The target is a nucleoside 2-deoxyribosyltransferase from Bacillales, an enzyme that transfers deoxyribose between nucleobases. Its site consists mostly of loops and helices, mixing aromatic, polar and charged side chains.

Target sequence: MKFYVASSFQNINQVRTLTNRLTQMGWQLTYDWTLNERVDSAEELQRIGLLEKAAIEDSELVLIVLPGGKGTHVELGLAIAGKKKIILYAPDCEMMDIEFSTTFYHLPEIEKCFGSIEMCIDKVKFIFPS

Starting design, a 78-residue minibinder: VHYYYYSPEYERFFKDMFLEFFEFFPHLASDHVTEDQFREFLRHHPGFGHPPPPPPPDISDRELFERFKEFIRRYDHR

The predicted pose of the binder on its target:
């Protein structure tokens, strides 16, 4: 099973923890953007964007770790349109409050998960039992 | 072109500030930072008001905020 994690660098520790846990379960990460360095050119932005787009298209599961920036929200849109299984994760449910959420967070096809990374892992096991 | 003066110490300073800032404001996305939030952060983390050289010795909070925003734009496209 292949997966992608959409988030901001502000959540890098959570993203790396989640990625390591899913990889230990036998899942394959499609692209590790946490290894990317600062970007100083439009050409590098294009190169990364092509990799991220392809990685989402190649995934069965897309995990969204909130809060996210503009790039994270574009990736959520790609996952919705591609009919991917989506887990929207945050440490607490305040991210769903009208002050912090967009209409797309509330789509019924999106699985919501709050609390610890372990709860997110349990949600993956529930959606993909084996 | 301000990023030409980056040293490893200066880059590390802003990386540390970035992580501490969003721990202090855990619901805020990195592309929605305001000057008022930045000034509030500095009040609780005064060491981040004093970047390593070579900034001007009397860098204002506003100038420091603009450099922080530029760091975010280069570091976090997410």

The structures and binding outcomes described here come from computational prediction, and none was measured. Each mutant is built from and compared with the current lead, which is initially the starting design.

## Mutant 1

Problem: What happens with tryptophan in place of His27, in a binder loop?

Solution: The mutant ranks far lower. His27 hydrogen-bonds to target Asp92 and Glu94 and rests against target Met95 and Phe100. Tryptophan may be too bulky for this arrangement, though the mutant has no reliable bound structure to confirm that.

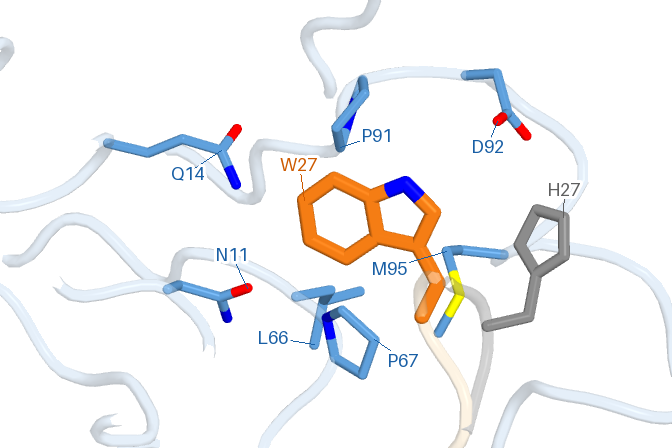
Tryptophan (orange) in place of His27 (gray), overlaid on the lead's pose, with target residues including Pro67, Asp92 and Met95 in blue. Only one of the repeated predictions is pictured each time, with dashes for its possible hydrogen bonds; the description keeps to bonds found in a majority of the models.

## Mutant 2

Problem: How does the binder fare with tyrosine in place of Leu28, in the same loop?

Solution: It ranks higher and becomes the current lead. The backbone hydrogen bond to target Gln10 remains, and tyrosine also reaches target Phe100. That added aromatic contact plausibly explains the gain.

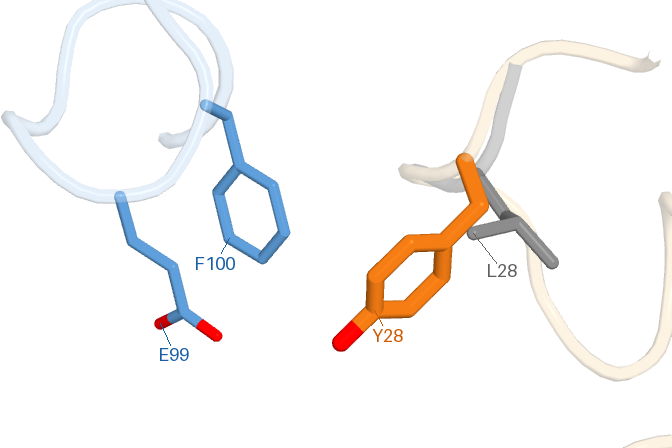
Tyrosine in place of Leu28, with target Glu99 and Phe100.

## Mutant 3

Problem: What follows from two loop edits, tyrosine in place of His27 and lysine in place of Ser30?

Solution: The pair is expected to hurt greatly. In the current lead, His27 hydrogen-bonds to target Asp92, and the Ser30 backbone to target Gln10. Larger side chains may disturb this loop, but the mutant's placement is uncertain and neither edit can be singled out.

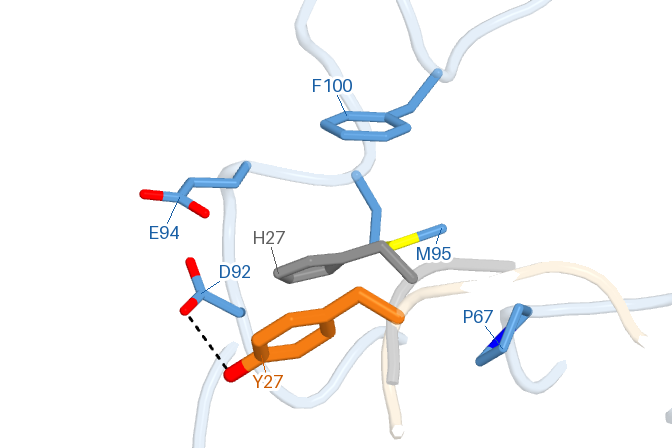
Tyrosine in place of His27, with target Asp92, Glu94, Met95 and Phe100.

## Mutant 4

Problem: How does the binder's tail respond to phenylalanine in place of Asp76 and tryptophan in place of Arg78?

Solution: This mutant ranks far lower, with no dependable pose. Asp76 hydrogen-bonds to target Ser8 and the backbone of target Phe9, while Arg78 forms salt bridges with target Glu52 and Glu75. Phenylalanine cannot supply those hydrogen bonds and tryptophan has no charge, so either could be responsible.

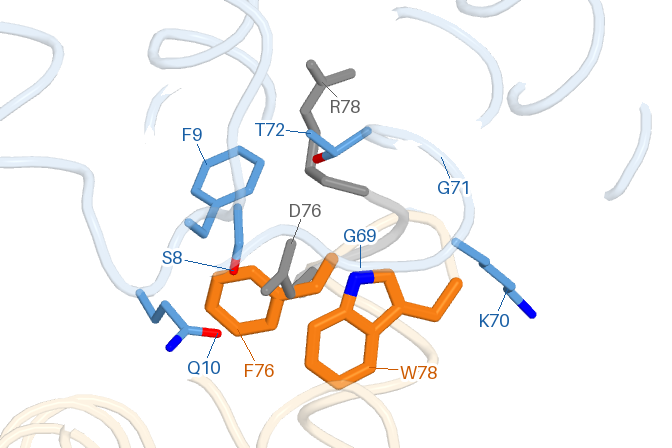
Phenylalanine in place of Asp76 and tryptophan in place of Arg78, overlaid on the lead's pose beside target Ser8, Phe9 and Gly71.

## Mutant 5

Problem: What results from glutamine in place of Tyr6, tyrosine in place of Phe22, serine in place of Asp31 and phenylalanine in place of Asp76?

Solution: Together they rank far lower. Beforehand, Tyr6 touches target Arg38, Phe22 in the first helix touches target Gln10, and Asp31 hydrogen-bonds to the backbone of target Lys70. No trustworthy complex emerges afterward. Losing Asp76 is again a suspect, but it is not isolated.

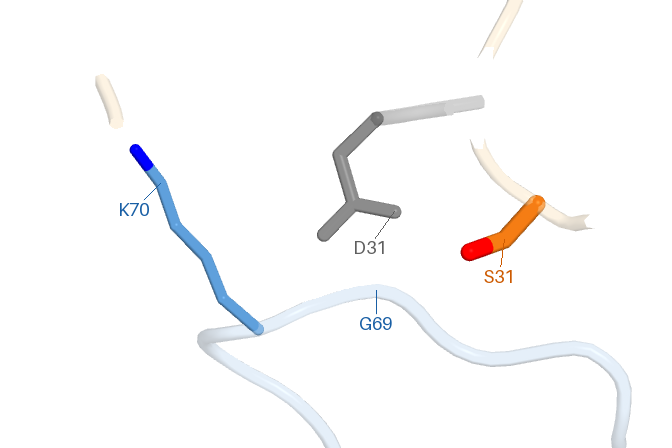
Serine in place of Asp31, overlaid on the lead's pose beside target Gly69 and Lys70.

## Mutant 6

Problem: What does asparagine in place of Asp76 do on its own?

Solution: It is expected to hurt substantially. Asparagine keeps the hydrogen bonds to target Ser8 and Phe9. Elsewhere, binder Ser30 gains hydrogen bonds to target Ser8 and Gln10, and binder Tyr75 shifts from target Phe9 to Glu37. These contacts do not readily explain so large a drop, although the missing negative charge or the displaced tyrosine may matter.

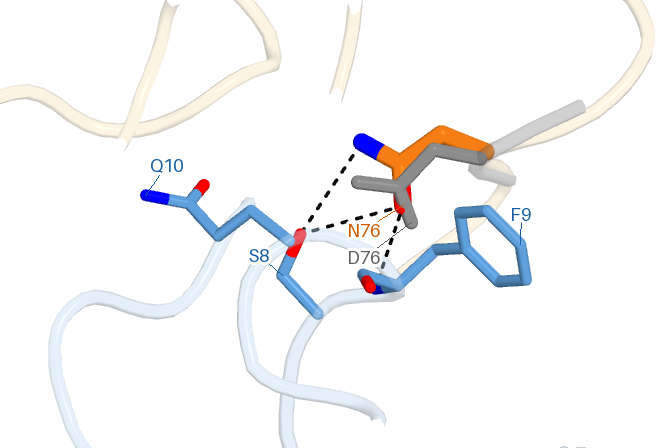
Asparagine in place of Asp76, with target Ser8, Phe9 and Gln10.

## Mutant 7

Problem: How does methionine in place of Tyr75, in the binder's third helix, compare?

Solution: It ranks lower. Tyrosine lies against target Phe9, whereas methionine contacts target Arg38. The loss of packing between aromatic rings is a likely cost.

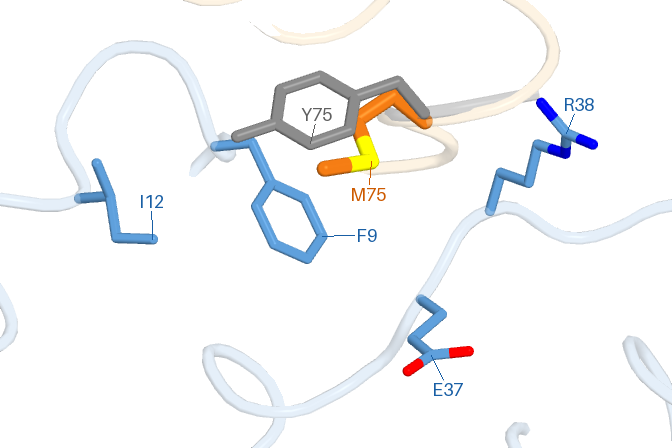
Methionine in place of Tyr75, with target Phe9 and Arg38.

## Mutant 8

Problem: What comes of aspartate in place of Tyr6, tyrosine in place of Phe22, phenylalanine in place of Tyr75 and glutamine in place of Arg78?

Solution: The combination ranks far lower and cannot be placed reliably. The original aromatic residues meet target Arg38, Gln10 and Phe9, respectively. Neutral glutamine cannot reproduce the salt bridges of Arg78, which offers one explanation among several.

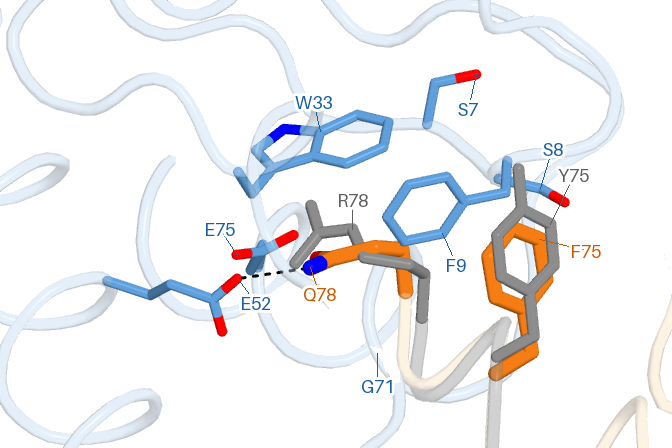
Glutamine in place of Arg78 and phenylalanine in place of Tyr75, with target Phe9, Glu52 and Glu75.

## Mutant 9

Problem: What is the effect of leucine in place of Tyr6 and proline in place of Ala29, both in binder loops?

Solution: These edits are expected to hurt. Leucine gives up the tyrosine's contact with target Arg38. Proline settles against target Pro67, which alanine only grazes, but binder Asp31 loses its hydrogen bond to the backbone of target Lys70. Proline's rigid ring may distort the loop, though either edit could contribute.

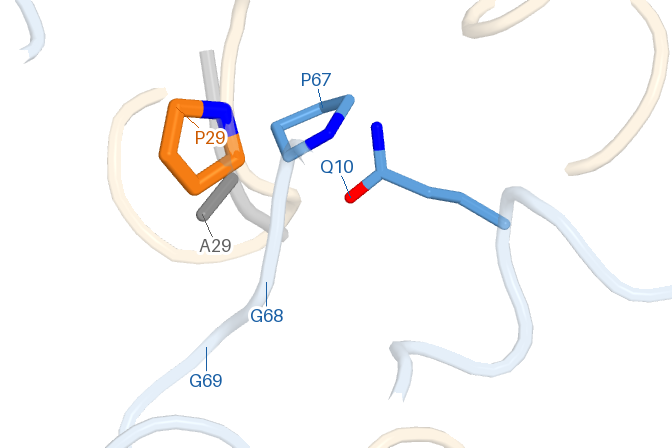
Proline in place of Ala29, with target Gln10, Pro67, Gly68 and Gly69.

## Mutant 10

Problem: Where does a mutant rank with histidine in place of both Tyr6 and Arg78, threonine in place of Ser30 and asparagine in place of Asp76?

Solution: Far lower, and its contacts are unresolved. The asparagine is already costly alone. Histidine, short and mostly neutral, is also probably a poor substitute for arginine beside target Glu52 and Glu75. The other edits' shares are unknown.

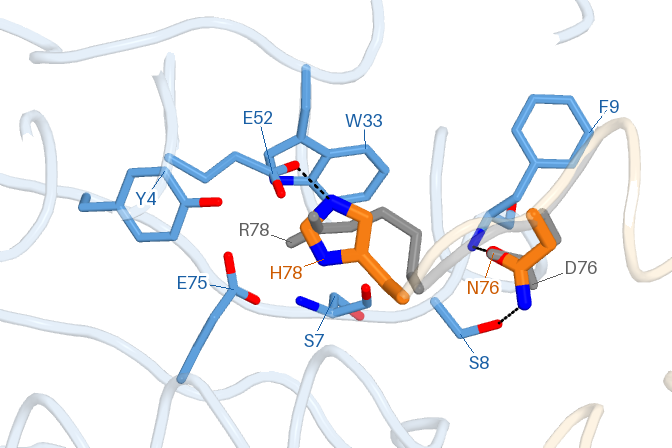
Histidine in place of Arg78 and asparagine in place of Asp76, with target Ser8, Glu52 and Glu75.

## Mutant 11

Problem: What about leucine in place of Ala29 with tyrosine in place of Arg78?

Solution: They are expected to hurt severely, leaving no credible bound arrangement. Tyrosine removes the positive charge facing the target's glutamates, and leucine may crowd target Pro67 to Gly69, which alanine merely brushes.

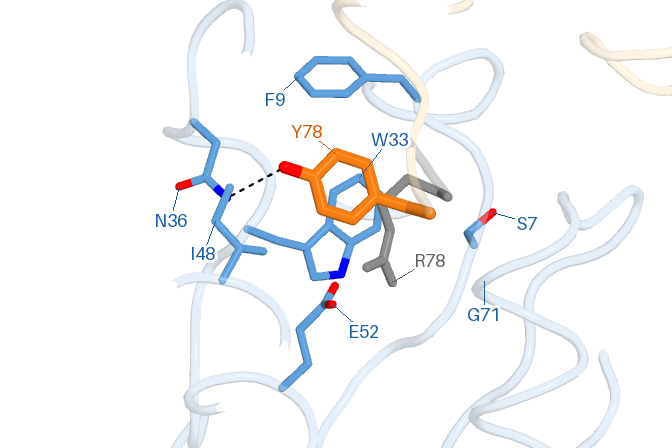
Tyrosine in place of Arg78, with target Phe9, Trp33 and Glu52.

## Mutant 12

Problem: How do methionine in place of Leu19, leucine in place of Ala29, histidine in place of Arg74 and alanine in place of Tyr75 fare together?

Solution: The result ranks far lower, and its position on the target is unclear. Leu19 and Ala29 make only marginal contact in the current lead, but Arg74 forms a salt bridge with target Asp40 and Tyr75 meets target Phe9. Losing these third-helix interactions could account for the fall.

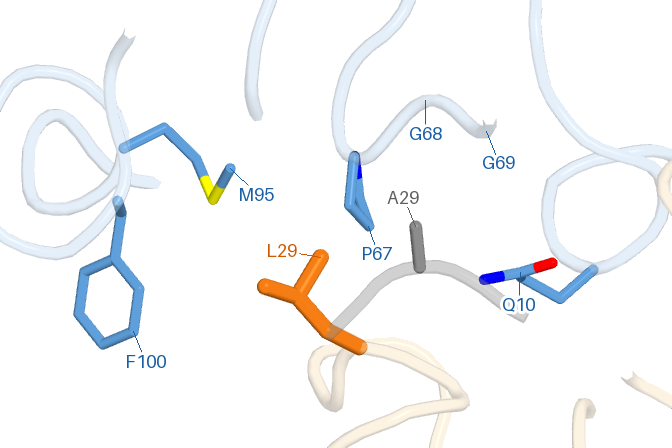
Leucine in place of Ala29, with target Gln10, Pro67, Met95 and Phe100.

## Mutant 13

Problem: What changes with glutamine in place of Phe22 and lysine in place of Pro26?

Solution: The design ranks much lower, without a well-defined complex. Glutamine removes a ring that leans on target Gln10, and lysine frees a loop backbone that proline constrains. Either loss might unsettle the interface.

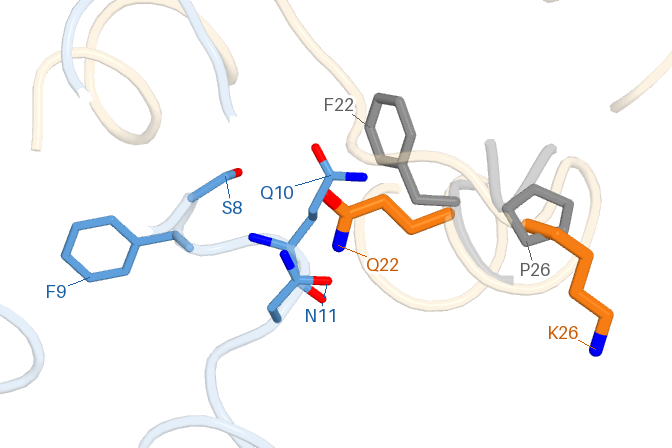
Glutamine in place of Phe22 and lysine in place of Pro26, overlaid on the lead's pose beside target Phe9 and Gln10.

## Mutant 14

Problem: How does valine in place of Pro26 perform alone?

Solution: This edit is expected to hurt greatly. Proline only skims target Pro67, and the valine mutant has no reliable pose. Direct contact explains little here, which suggests that Pro26 helps shape the binder's loop.

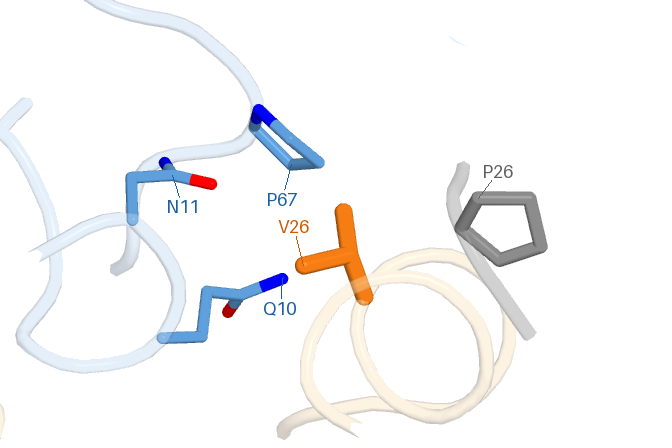
Valine in place of Pro26, overlaid on the lead's pose beside target Gln10, Asn11 and Pro67.

## Mutant 15

Problem: What happens with tyrosine in place of Leu19, in the first helix, and lysine in place of Arg78?

Solution: The pair ranks higher, and both edits join the current lead. Tyrosine packs against target Ile12, which leucine hardly reaches. Lysine loses a hydrogen bond to the backbone of target Ser7 but keeps the salt bridges to target Glu52 and Glu75, the hydrogen bond to target Tyr4 and the packing against target Phe9 and Trp33. Its positive charge probably explains why it is tolerated, though the gain cannot be assigned to either edit alone.

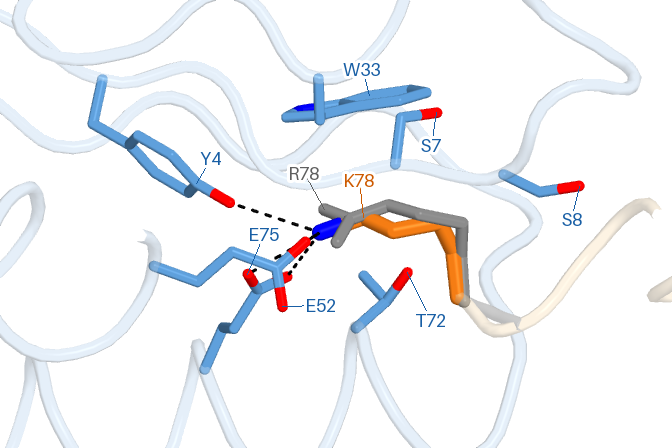
Lysine in place of Arg78, with target Tyr4, Trp33, Glu52 and Glu75.

## Mutant 16

Problem: What results from leucine in place of Tyr6, valine in place of Tyr28, and tyrosine in place of both Glu11 and His77?

Solution: The set is expected to help and is carried forward. In the tail, Tyr77 keeps histidine's contacts with target Val39 and Leu45, adds target Phe9 and Ile48, and hydrogen-bonds to target Asn36. In the first helix, Tyr11 replaces a salt bridge to target Arg38 with packing, while binder position 6 stays peripheral.

Val28 retains the backbone bond to target Gln10 but gives up tyrosine's contacts with target Glu99 and Phe100. Binder His27 loses its hydrogen bonds to target Asp92 and Glu94, and binder Arg73 gains a backbone hydrogen bond to target Lys70. Better filling of the hydrophobic patch by Tyr77 may outweigh the losses, but no mutant isolates it.

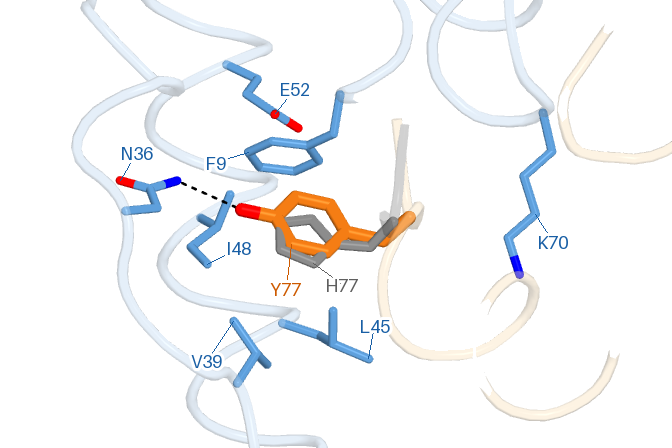
Tyrosine in place of His77, with target Phe9, Asn36, Val39, Leu45 and Ile48.

## What the target wants

Mutant 16 is the best design overall, ranking far higher than the start, with a confidently predicted interface. It carries Leu6, Tyr11, Tyr19, Val28, Tyr77 and Lys78.

Final sequence: VHYYYLSPEYYRFFKDMFYEFFEFFPHVASDHVTEDQFREFLRHHPGFGHPPPPPPPDISDRELFERFKEFIRRYDYK

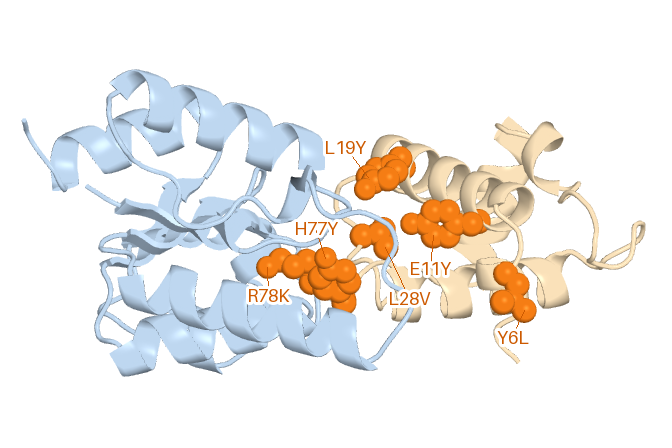
The whole final complex, with the target pale blue, the binder pale orange and side chains that differ from the start as orange spheres.

The predictions favor an interface built around the binder's C-terminal residues. Position 78 suits a long, positive side chain, lysine or arginine, that reaches target Glu52 and Glu75. Position 76 favors aspartate beside target Ser8, even over the similar asparagine. Tyrosine at 75 meets target Phe9, and the best design has another at 77 against target Val39, Leu45 and Ile48.

Aromatic residues at binder positions 11, 18, 19 and 22 add packing against target Arg38, Phe9, Gln10 and Ile12. The following loop holds target Gln10 through its backbone at positions 28 and 30, and the side chain at 28 can vary. The predictions argue against valine at 26, tryptophan at 27, methionine at 75 and removing the charge at 76. Neutral residues at 78 also look best avoided, although they appear only alongside other edits.